# Antibody Fv variants against the DAC domain of DisA

The target is the DAC domain of the DNA integrity scanning protein DisA from Clostridium botulinum.

Target sequence (residues cited without a prefix): DKELMNILKIMAPGTPLREGLENILRAKTGGLLILGDSDQILKLVDGGFKINSEYSPSYVYELAKMDGSIVLSSDLKKILCANAQLIPDSSIPTFETGTRHRTADRVAKQTGAIVIAISQRRNIITVYKGGIKYVLRDS

Starting Fv (heavy chain H: and light chain L:, each numbered sequentially): VH: QVQLVQSGAEVKKPGASVKVSCKASGYTFTRYLMHWVRQAPGQGLEWMGYIYPGNGHTKYNEKFRGKATMTSDTSASTAYMELSSLRSDDTAVYYCARTSGGTIAMAYWGQGTTVTVSS VL: DIVMTQSPSTLSASVGDRVTITCKASQDINNNLAWYQQKPGKAPKLLISDASTLQSGVPSRFSGSGSGTEFTLTISSLQPDDFATYFCQQYFLLQSTFGQGTKLEIK

Modelled complex:
């Protein structure tokens, strides 16, 4: 309940994060975003491009046009890298189908980070945190 | 070892088109951006755009939108850049360049392809 | 578009000199800047990425500094091999622009 409220605040309509996620959804590119820069998270990141710029909705929109993931800082103020593979422990169970959502669920369970998967096919945004799955729909 | 080998020099008349190739080897072609950069005689470097062969995504310098077309053939590990409606001021050396690992900076460069446009 | 302005356009120096080349960006590009060396008839060679990260195989006399809008390439003790043209490149958000170049000539 308290954890759900925190997730809802971060992604409330009108927030810069929510605007970025909706931009990606409208662009129909799909997306995978992980929120956090702890050592545990960064150990799962393989490859990609270092960005190290201030977050903006237009910036994540452009970066989502490539496959892979976008890593945001824990305070949500910076884009750390893009086009990165997330390599979670494959033994972590997930009921998700599709590689993006399975990866998101596993990374969220493994690290406790908020991981966001955007499905262009289903026109939905799914949020994962420590086994919690929350589906966002049109604002 | 990463290598980028470009097609040979071209001489064209105004109004024609030219397609420059860049064959990549020594790395996974689909995992890195391929940039195109031109350099007119005695001039500096000018970024034209890039292609991401992993999914075909392109981004163009607005100056070259509608003028340049970037494509790739993943089965041949080859990137292409085509210029249409050539003018004499398109005379330049055209480079392909691959990003370094972990950054967008251009670590690996082809040898360049000279395109000369004269009537 | 982000405009990159290099200064000076031409720089005359002697072997052993310490030289600096400056690039200014028309807006904040964070650390998204690279430096290249180019000799006549050759493709550019990457020296420095992300403003200050030295490329593998590049001599330690080359260094880069700066962030935001102003960046500097420094050669601490000029060698004969260093006479060339130098370019900065910004790549903020995958949109790239080069500076106009600085020709480093032997005095």
């Amino acid at each position: 309940d308290k954890e759900l409220m925190n997730i809802l605040k971060i992604m409330a309509p009108g927030t810069p994060l929510r605007e970025g996620l909706e931009n990606i959804l409208r662009a129909k590119t799909g997306g995978l975003l992980i929120l956090g820069d702890s050592d545990q998270i960064l150990k799962l990141v393989d490859g990609g491009f270092k960005i190290n710029s201030e977050y903006s909705p237009s910036y994540v929109y452009e970066l989502a046009k490539m496959d892979g993931s976008i890593v945001l800082s824990s305070d949500l103020k910076k884009i750390l890298c893009a086009n990165a593979q997330l390599i979670p422990d494959s033994s972590i169970p997930t009921f998700e189908t599709g590689t993006r959502h399975r990866t998101a669920d596993r990374v969220a369970k493994q690290t406790g980070a908020i991981v966001i998967a955007i499905s262009q096919r289903r026109n939905i945004i799914t949020v994962y945190k420590g086994g919690i799955k929350y589906v966002l729909r049109d604002s | 070892q990463v290598q980028l080998v470009q097609s040979g020099a071209e001489v064209k008349k105004p109004g024609a088109s030219v397609k420059v190739s860049c064959k990549a080897s020594g790395y996974t072609f689909t995992r890195y951006l391929m940039h195109w950069v031109r350099q007119a005689p005695g001039q500096g470097l000018e970024w034209m755009g890039y292609i991401y062969p992993g999914n075909g995504h392109t981004k163009y310098n607005e100056k070259f939108r509608g003028k340049a077309t970037m494509t790739s053939d993943t089965s041949a590990s080859t990137a292409y850049m085509e210029l249409s409606s050539l003018r004499s001021d398109d005379t330049a050396v055209y480079y392909c360049a691959r990003t370094s690992g972990g950054t967008i900076a251009m670590a690996y460069w082809g040898q360049g392809t000279t395109v000369t446009v004269s009537s | 578009d982000i405009v990159m302005t290099q200064s000076p356009s031409t720089l005359s120096a002697s072997v052993g000199d310490r030289v600096t080349i400056t690039c200014k960006a028309s807006q904040d590009i964070n650390n998204n800047l690279a430096w290249y060396q180019q000799k006549p008839g050759k493709a550019p060679k990457l020296l420095i990425s992300d403003a200050s990260t030295l490329q593998s195989g590049v001599p330690s006399r080359f260094s880069g500094s700066g962030s935001g809008t102003e960046f500097t390439l420094t050669i601490s003790s000029l060698q004969p091999d260093d006479f060339a043209t130098y370019f900065c490149q910004q790549y903020f958000l995958l949109q790239s622009t080069f500076g106009q170049g600085t020709k480093l000539e032997i005095k």

All structures and binding changes described here are computed predictions, not laboratory measurements.

1. H:H57D is predicted to be a large regression from the starting design. In the parent sequence, this CDR-H2 histidine rests against target K65. An aspartate might seem a natural partner for a lysine, but the mutant cannot be placed reliably on the target, so there are no new contacts to explain the loss. The short carboxylate may be a poor substitute for the surface of a ring. The histidine stays.

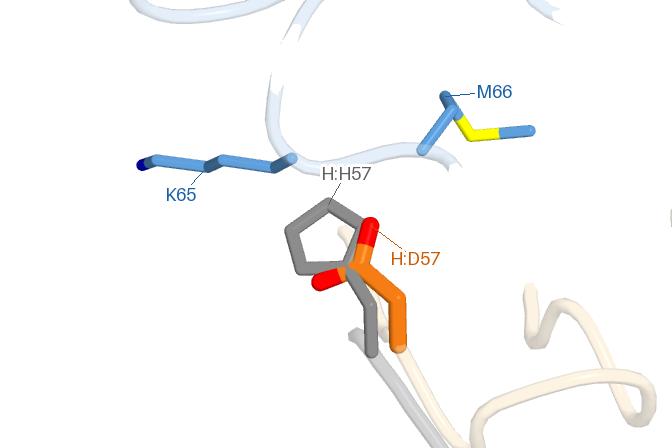
H:H57D beside target K65 and M66, with the old side chain gray, the new one orange and target residues blue. Only one of the repeated predictions is pictured each time, with dashes for its possible hydrogen bonds; the discussion ignores those that don't recur across predictions.

2. What H:H57Y does, in essence, is leave predicted binding as it was. Tyrosine keeps the contact with K65 and also reaches M66. Elsewhere, added packing, including H:L33 against M66, accompanies the loss of hydrogen bonds from H:Y52 to N83 and from H:N55 to the K65 backbone. Together with the aspartate result, this suggests that a ring suits the position. The change is not kept.

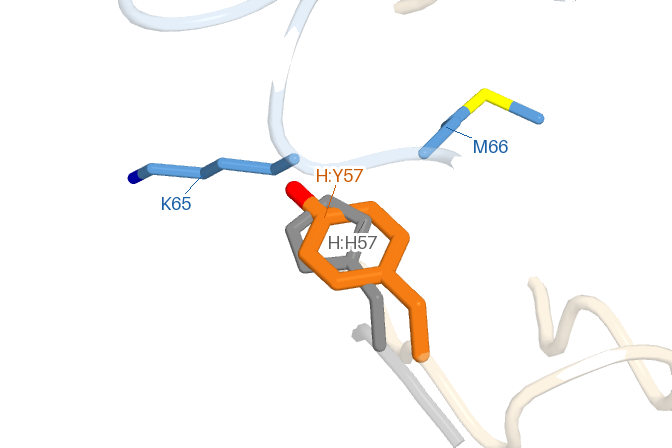
H:H57Y with target K65 and M66.

3. The predicted consequence of H:Y52L is preserved binding. The CDR-H2 tyrosine lies against M66 and D67 and hydrogen-bonds to D67 and N83, whereas leucine retains only the nonpolar contact with M66. The salt bridge from H:K59 to E62 also disappears. Neighbors may compensate, since H:N55 now bonds to D67 and H:H57 meets M66. The parent sequence is unchanged.

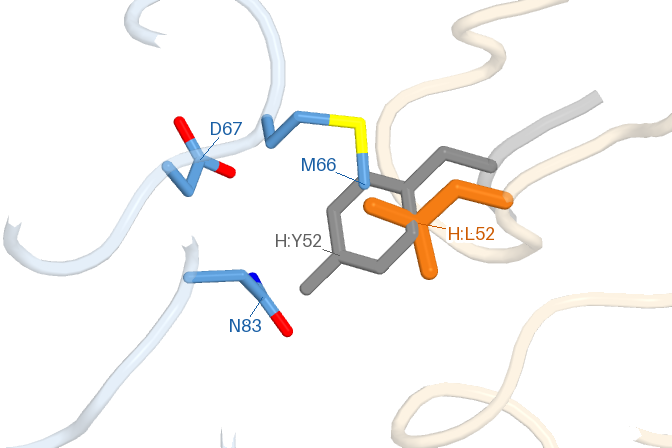
H:Y52L with target M66, D67 and N83.

4. In the H:K59Y mutant, modelled recognition of the target is about equal to that of the parent sequence. The CDR-H2 lysine forms a salt bridge with E62, which the tyrosine only grazes. Meanwhile H:L33, H:Y50 and H:H57 close in on M66. Either the charge pair contributes little, as is common for exposed salt bridges, or the added packing offsets its loss. Lysine is retained.

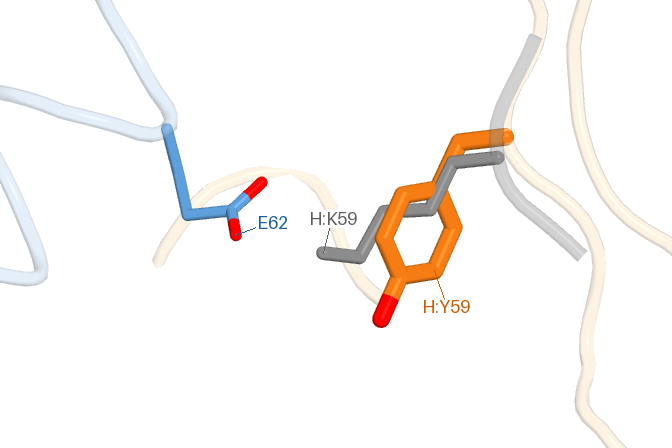
H:K59Y with target E62.

5. In terms of binding, the H:N55L mutant is predicted to be impaired. The CDR-H2 asparagine hydrogen-bonds to the backbone of K65, a helical residue. The leucine side chain cannot do so and lies against D67 instead. The Fv shifts, gaining some packing but losing the links from H:Y52 to N83 by hydrogen bond, from H:H57 to K65 and from H:K59 to E62. The small amide probably helps hold this loop in register, and it remains in place.

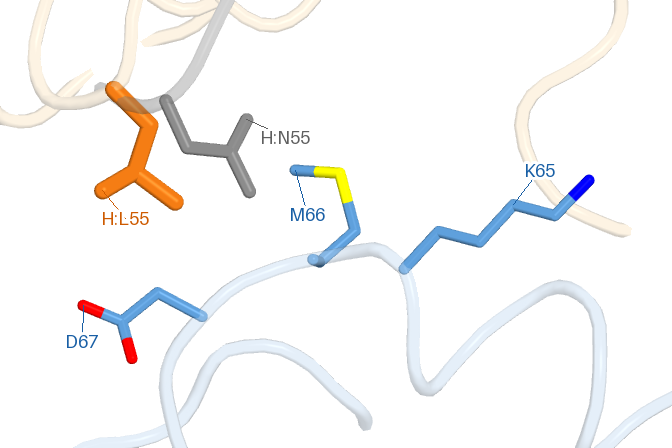
H:N55L with target K65, M66 and D67.

6. The L:F92Y mutant is expected to bind the target more tightly than the parent sequence. In CDR-L3, phenylalanine touches S53 and Y59. Tyrosine keeps only S53, which L:L93 now also contacts, and the H:K59 salt bridge is lost. These contacts do not readily explain the gain, although a polar tip may be better suited to the strand around S53. L:F92Y is carried forward.

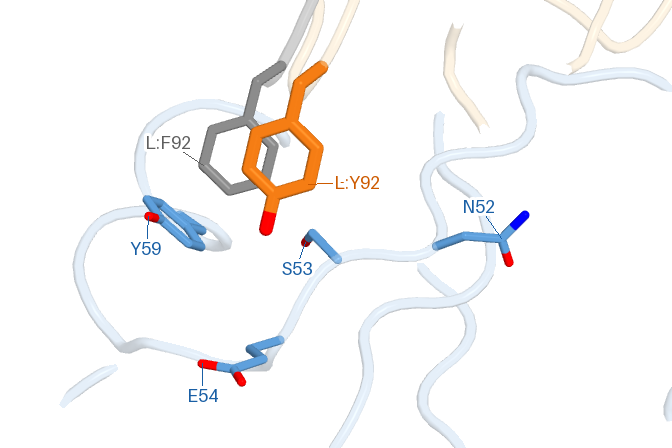
L:F92Y with target N52, S53, E54 and Y59.

7. L:Y91D registers as a computed regression from the new parent sequence. Neither residue at this CDR-L3 position makes a lasting contact with the target, yet along the same loop L:L93 loses S53 and L:L94 loses target L63. New polar contacts, including a salt bridge from H:R31 to D46, do not make up the difference. The tyrosine may support the loop from within the antibody, and it is retained.

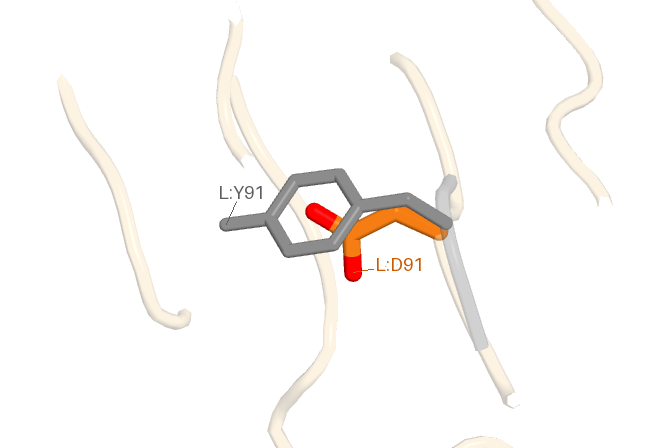
L:Y91D, with no target residue near enough to be drawn.

8. What H:Y52L does in the presence of L:F92Y is reduce predicted binding. Leucine gives up the tyrosine's hydrogen bonds to D67 and N83 and settles against F49, M66 and N83. The Fv moves, bringing H:R31 onto G47 and G48 and close to the like charge of K50. Bonds to the target backbone are lost, from H:N55 to K65 and from H:G102 to K50. This displacement plausibly accounts for the decline, and the change is dropped.

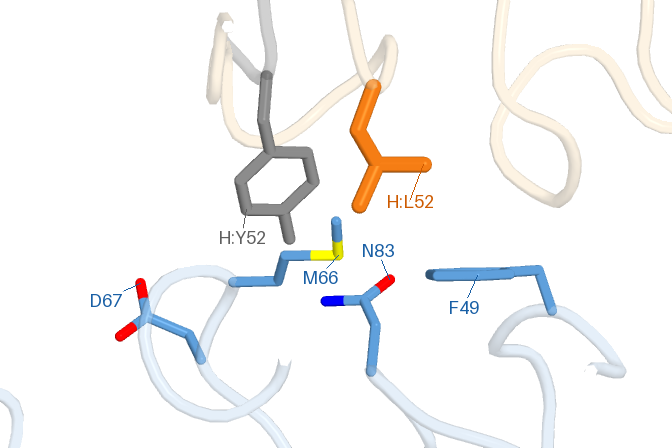
H:Y52L with target F49, M66, D67 and N83.

9. The modelled consequence of H:G102R is strengthened binding. The CDR-H3 glycine offers only a main-chain hydrogen bond to the K50 backbone. Arginine preserves it, lies along G47 and K50, and adds a hydrogen bond to the G47 backbone. No salt bridge appears, so the benefit seems to come from the side chain's reach and its ability to donate hydrogen bonds. The gain comes even though H:Y52 releases D67 and L:N30 loses its bond to the N52 backbone. H:G102R joins the parent sequence.

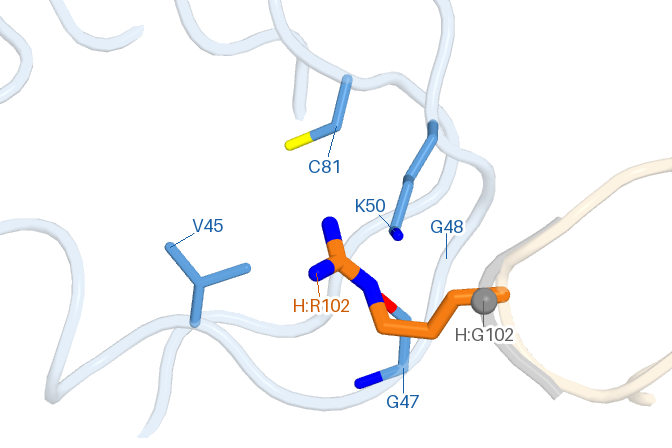
H:G102R with target V45, G47, G48, K50 and C81.

10. With H:Y52L added to L:F92Y/H:G102R, predicted recognition of the target is slightly improved. Here the tyrosine contacts M66 and bonds to N83, but no longer engages D67. Leucine sits against the hydrophobic pair F49 and M66, while H:N55 bonds to D67 and H:R102 extends its packing to G48. The same change is neutral in mutant 3 and harmful in mutant 8, so its value depends on the surrounding sequence. Possibly the tyrosine now has less to lose, and the arginine steadies the Fv. The change is kept.

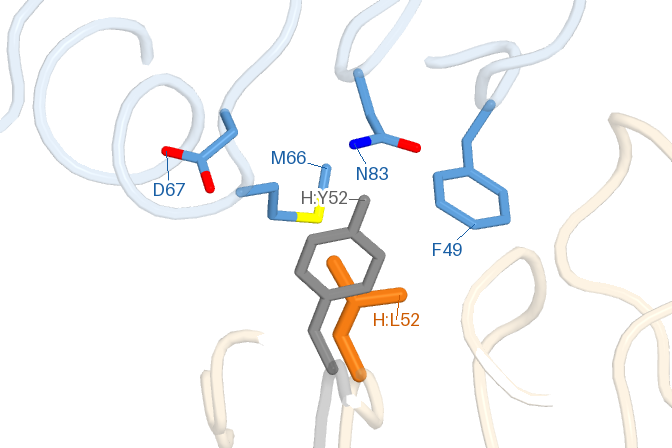
H:Y52L with target F49, M66, D67 and N83.

11. As for binding, the L:N31Q mutant is predicted to be essentially unchanged. The CDR-L1 asparagine only brushes N52, and the longer glutamine finds no stable partner. At a distance, H:R102 exchanges its packing against K50 for a bond to the G48 backbone. The position appears peripheral, and asparagine stays.

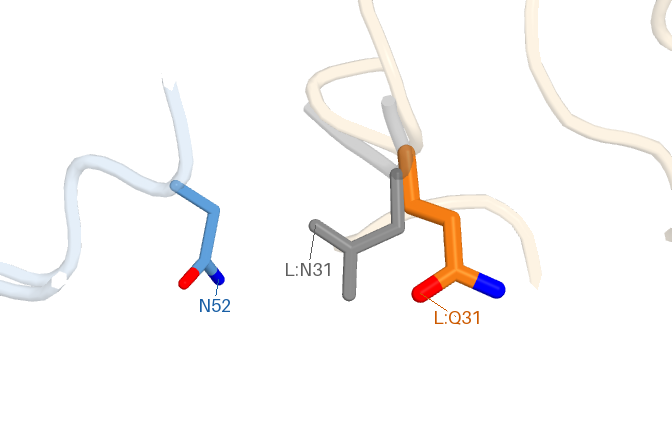
L:N31Q with target N52.

12. The H:G101A mutant is expected to bind less tightly than the parent sequence. The glycine has only a marginal contact with F49, and alanine has none that persists. Next door, however, H:R102 loses its packing against G48 and K50 and its main-chain bond to K50. Glycine probably permits a backbone conformation, or a closeness of approach, that a methyl group hinders. The change is discarded.

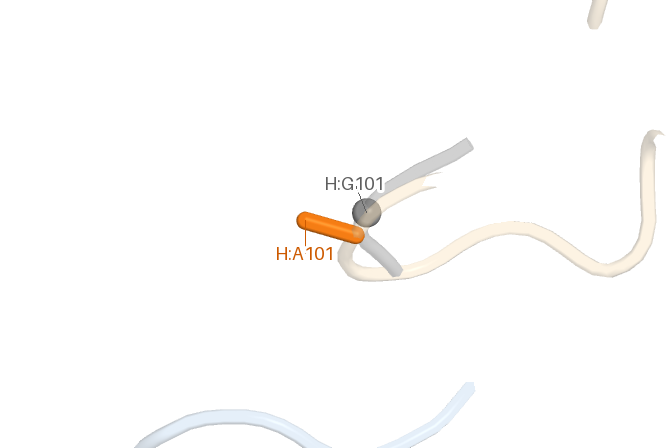
H:G101A, with no target residue near enough to be drawn.

13. L:Y92D shows no appreciable predicted change from the parent sequence. By this stage the tyrosine both touches S53 and hydrogen-bonds to the E54 backbone, while aspartate bonds to S53 instead. Packing is gained around M66, and L:N31 bonds to N52, but H:R102 and L:L93 lose packing against K50 and S53 respectively. That such different residues fare alike suggests that hydrogen-bonding ability matters more here than the ring. Tyrosine is retained.

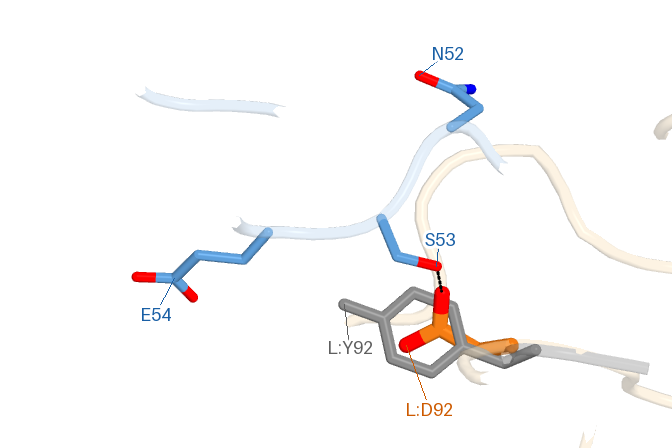
L:Y92D with target N52, S53 and E54.

14. What H:Y32L does is leave computed binding much as it was. Both side chains at this CDR-H1 position lie at the fringe of F49. H:H57 loses its contacts with K65 and M66, and H:R102 its contact with G48, at no evident cost. A loss of modelled contacts therefore does not always bring a poorer outcome. The change is not adopted.

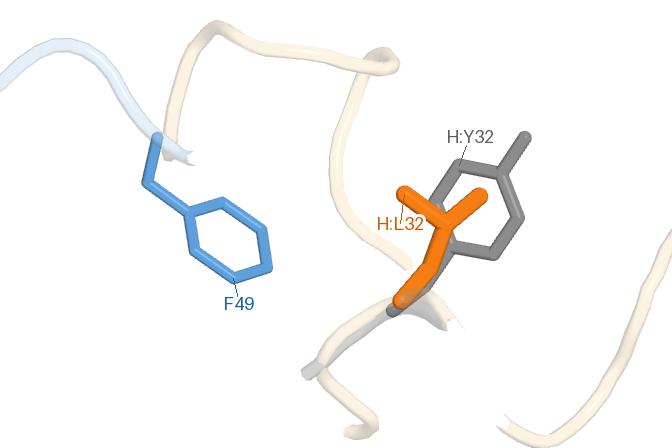
H:Y32L with target F49.

The best design is H:Y52L/H:G102R/L:F92Y. It is predicted to bind far better than the starting Fv, and its interface is modelled with confidence.

Final sequence: VH: QVQLVQSGAEVKKPGASVKVSCKASGYTFTRYLMHWVRQAPGQGLEWMGYILPGNGHTKYNEKFRGKATMTSDTSASTAYMELSSLRSDDTAVYYCARTSGRTIAMAYWGQGTTVTVSS VL: DIVMTQSPSTLSASVGDRVTITCKASQDINNNLAWYQQKPGKAPKLLISDASTLQSGVPSRFSGSGSGTEFTLTISSLQPDDFATYFCQQYYLLQSTFGQGTKLEIK

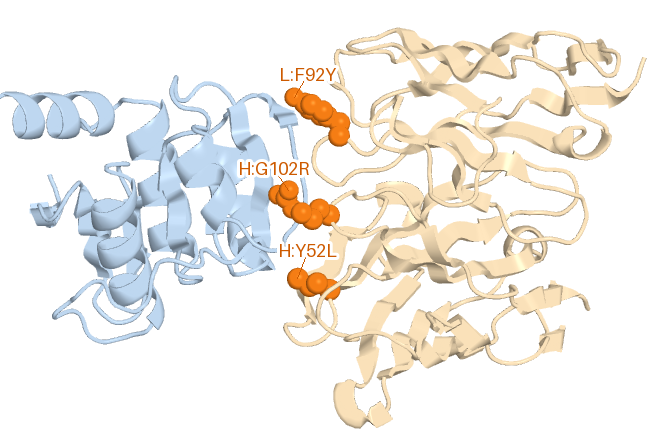
The whole final complex, with the target pale blue, the binder pale orange and the side chains that differ from the start as orange spheres.

The predictions favor a binder that covers the target's exposed hydrophobic residues with aliphatic side chains. H:L33, H:L52 and H:I104 gather on F49, and H:L52 also meets M66. From the light chain, L:L94 covers target I51, L63 and M66, while L:L93 lies against S53 and Y59. Leucine at H:52 is favored only slightly, and only once H:R102 is present.

Around this patch, the predictions favor hydrogen bonds to the target backbone. A long donor, arginine, suits H:102 beside the loop from G47 to K50, and a small amide suits H:55 beside K65 and D67. L:N30 and L:N32 bond to the backbone at I51 and N52, and L:D50 pairs with the charge of K50, although these binder positions are not varied here. L:92 accepts a hydrogen-bonding residue, tyrosine or aspartate, and H:57 accepts a ring, histidine or tyrosine. The salt bridge to E62 appears dispensable.

The predictions disfavor aspartate at H:57 and leucine at H:55. They also disfavor alanine in place of H:G101 and aspartate in place of L:Y91, residues that make little or no contact themselves but appear to position the neighbors that do.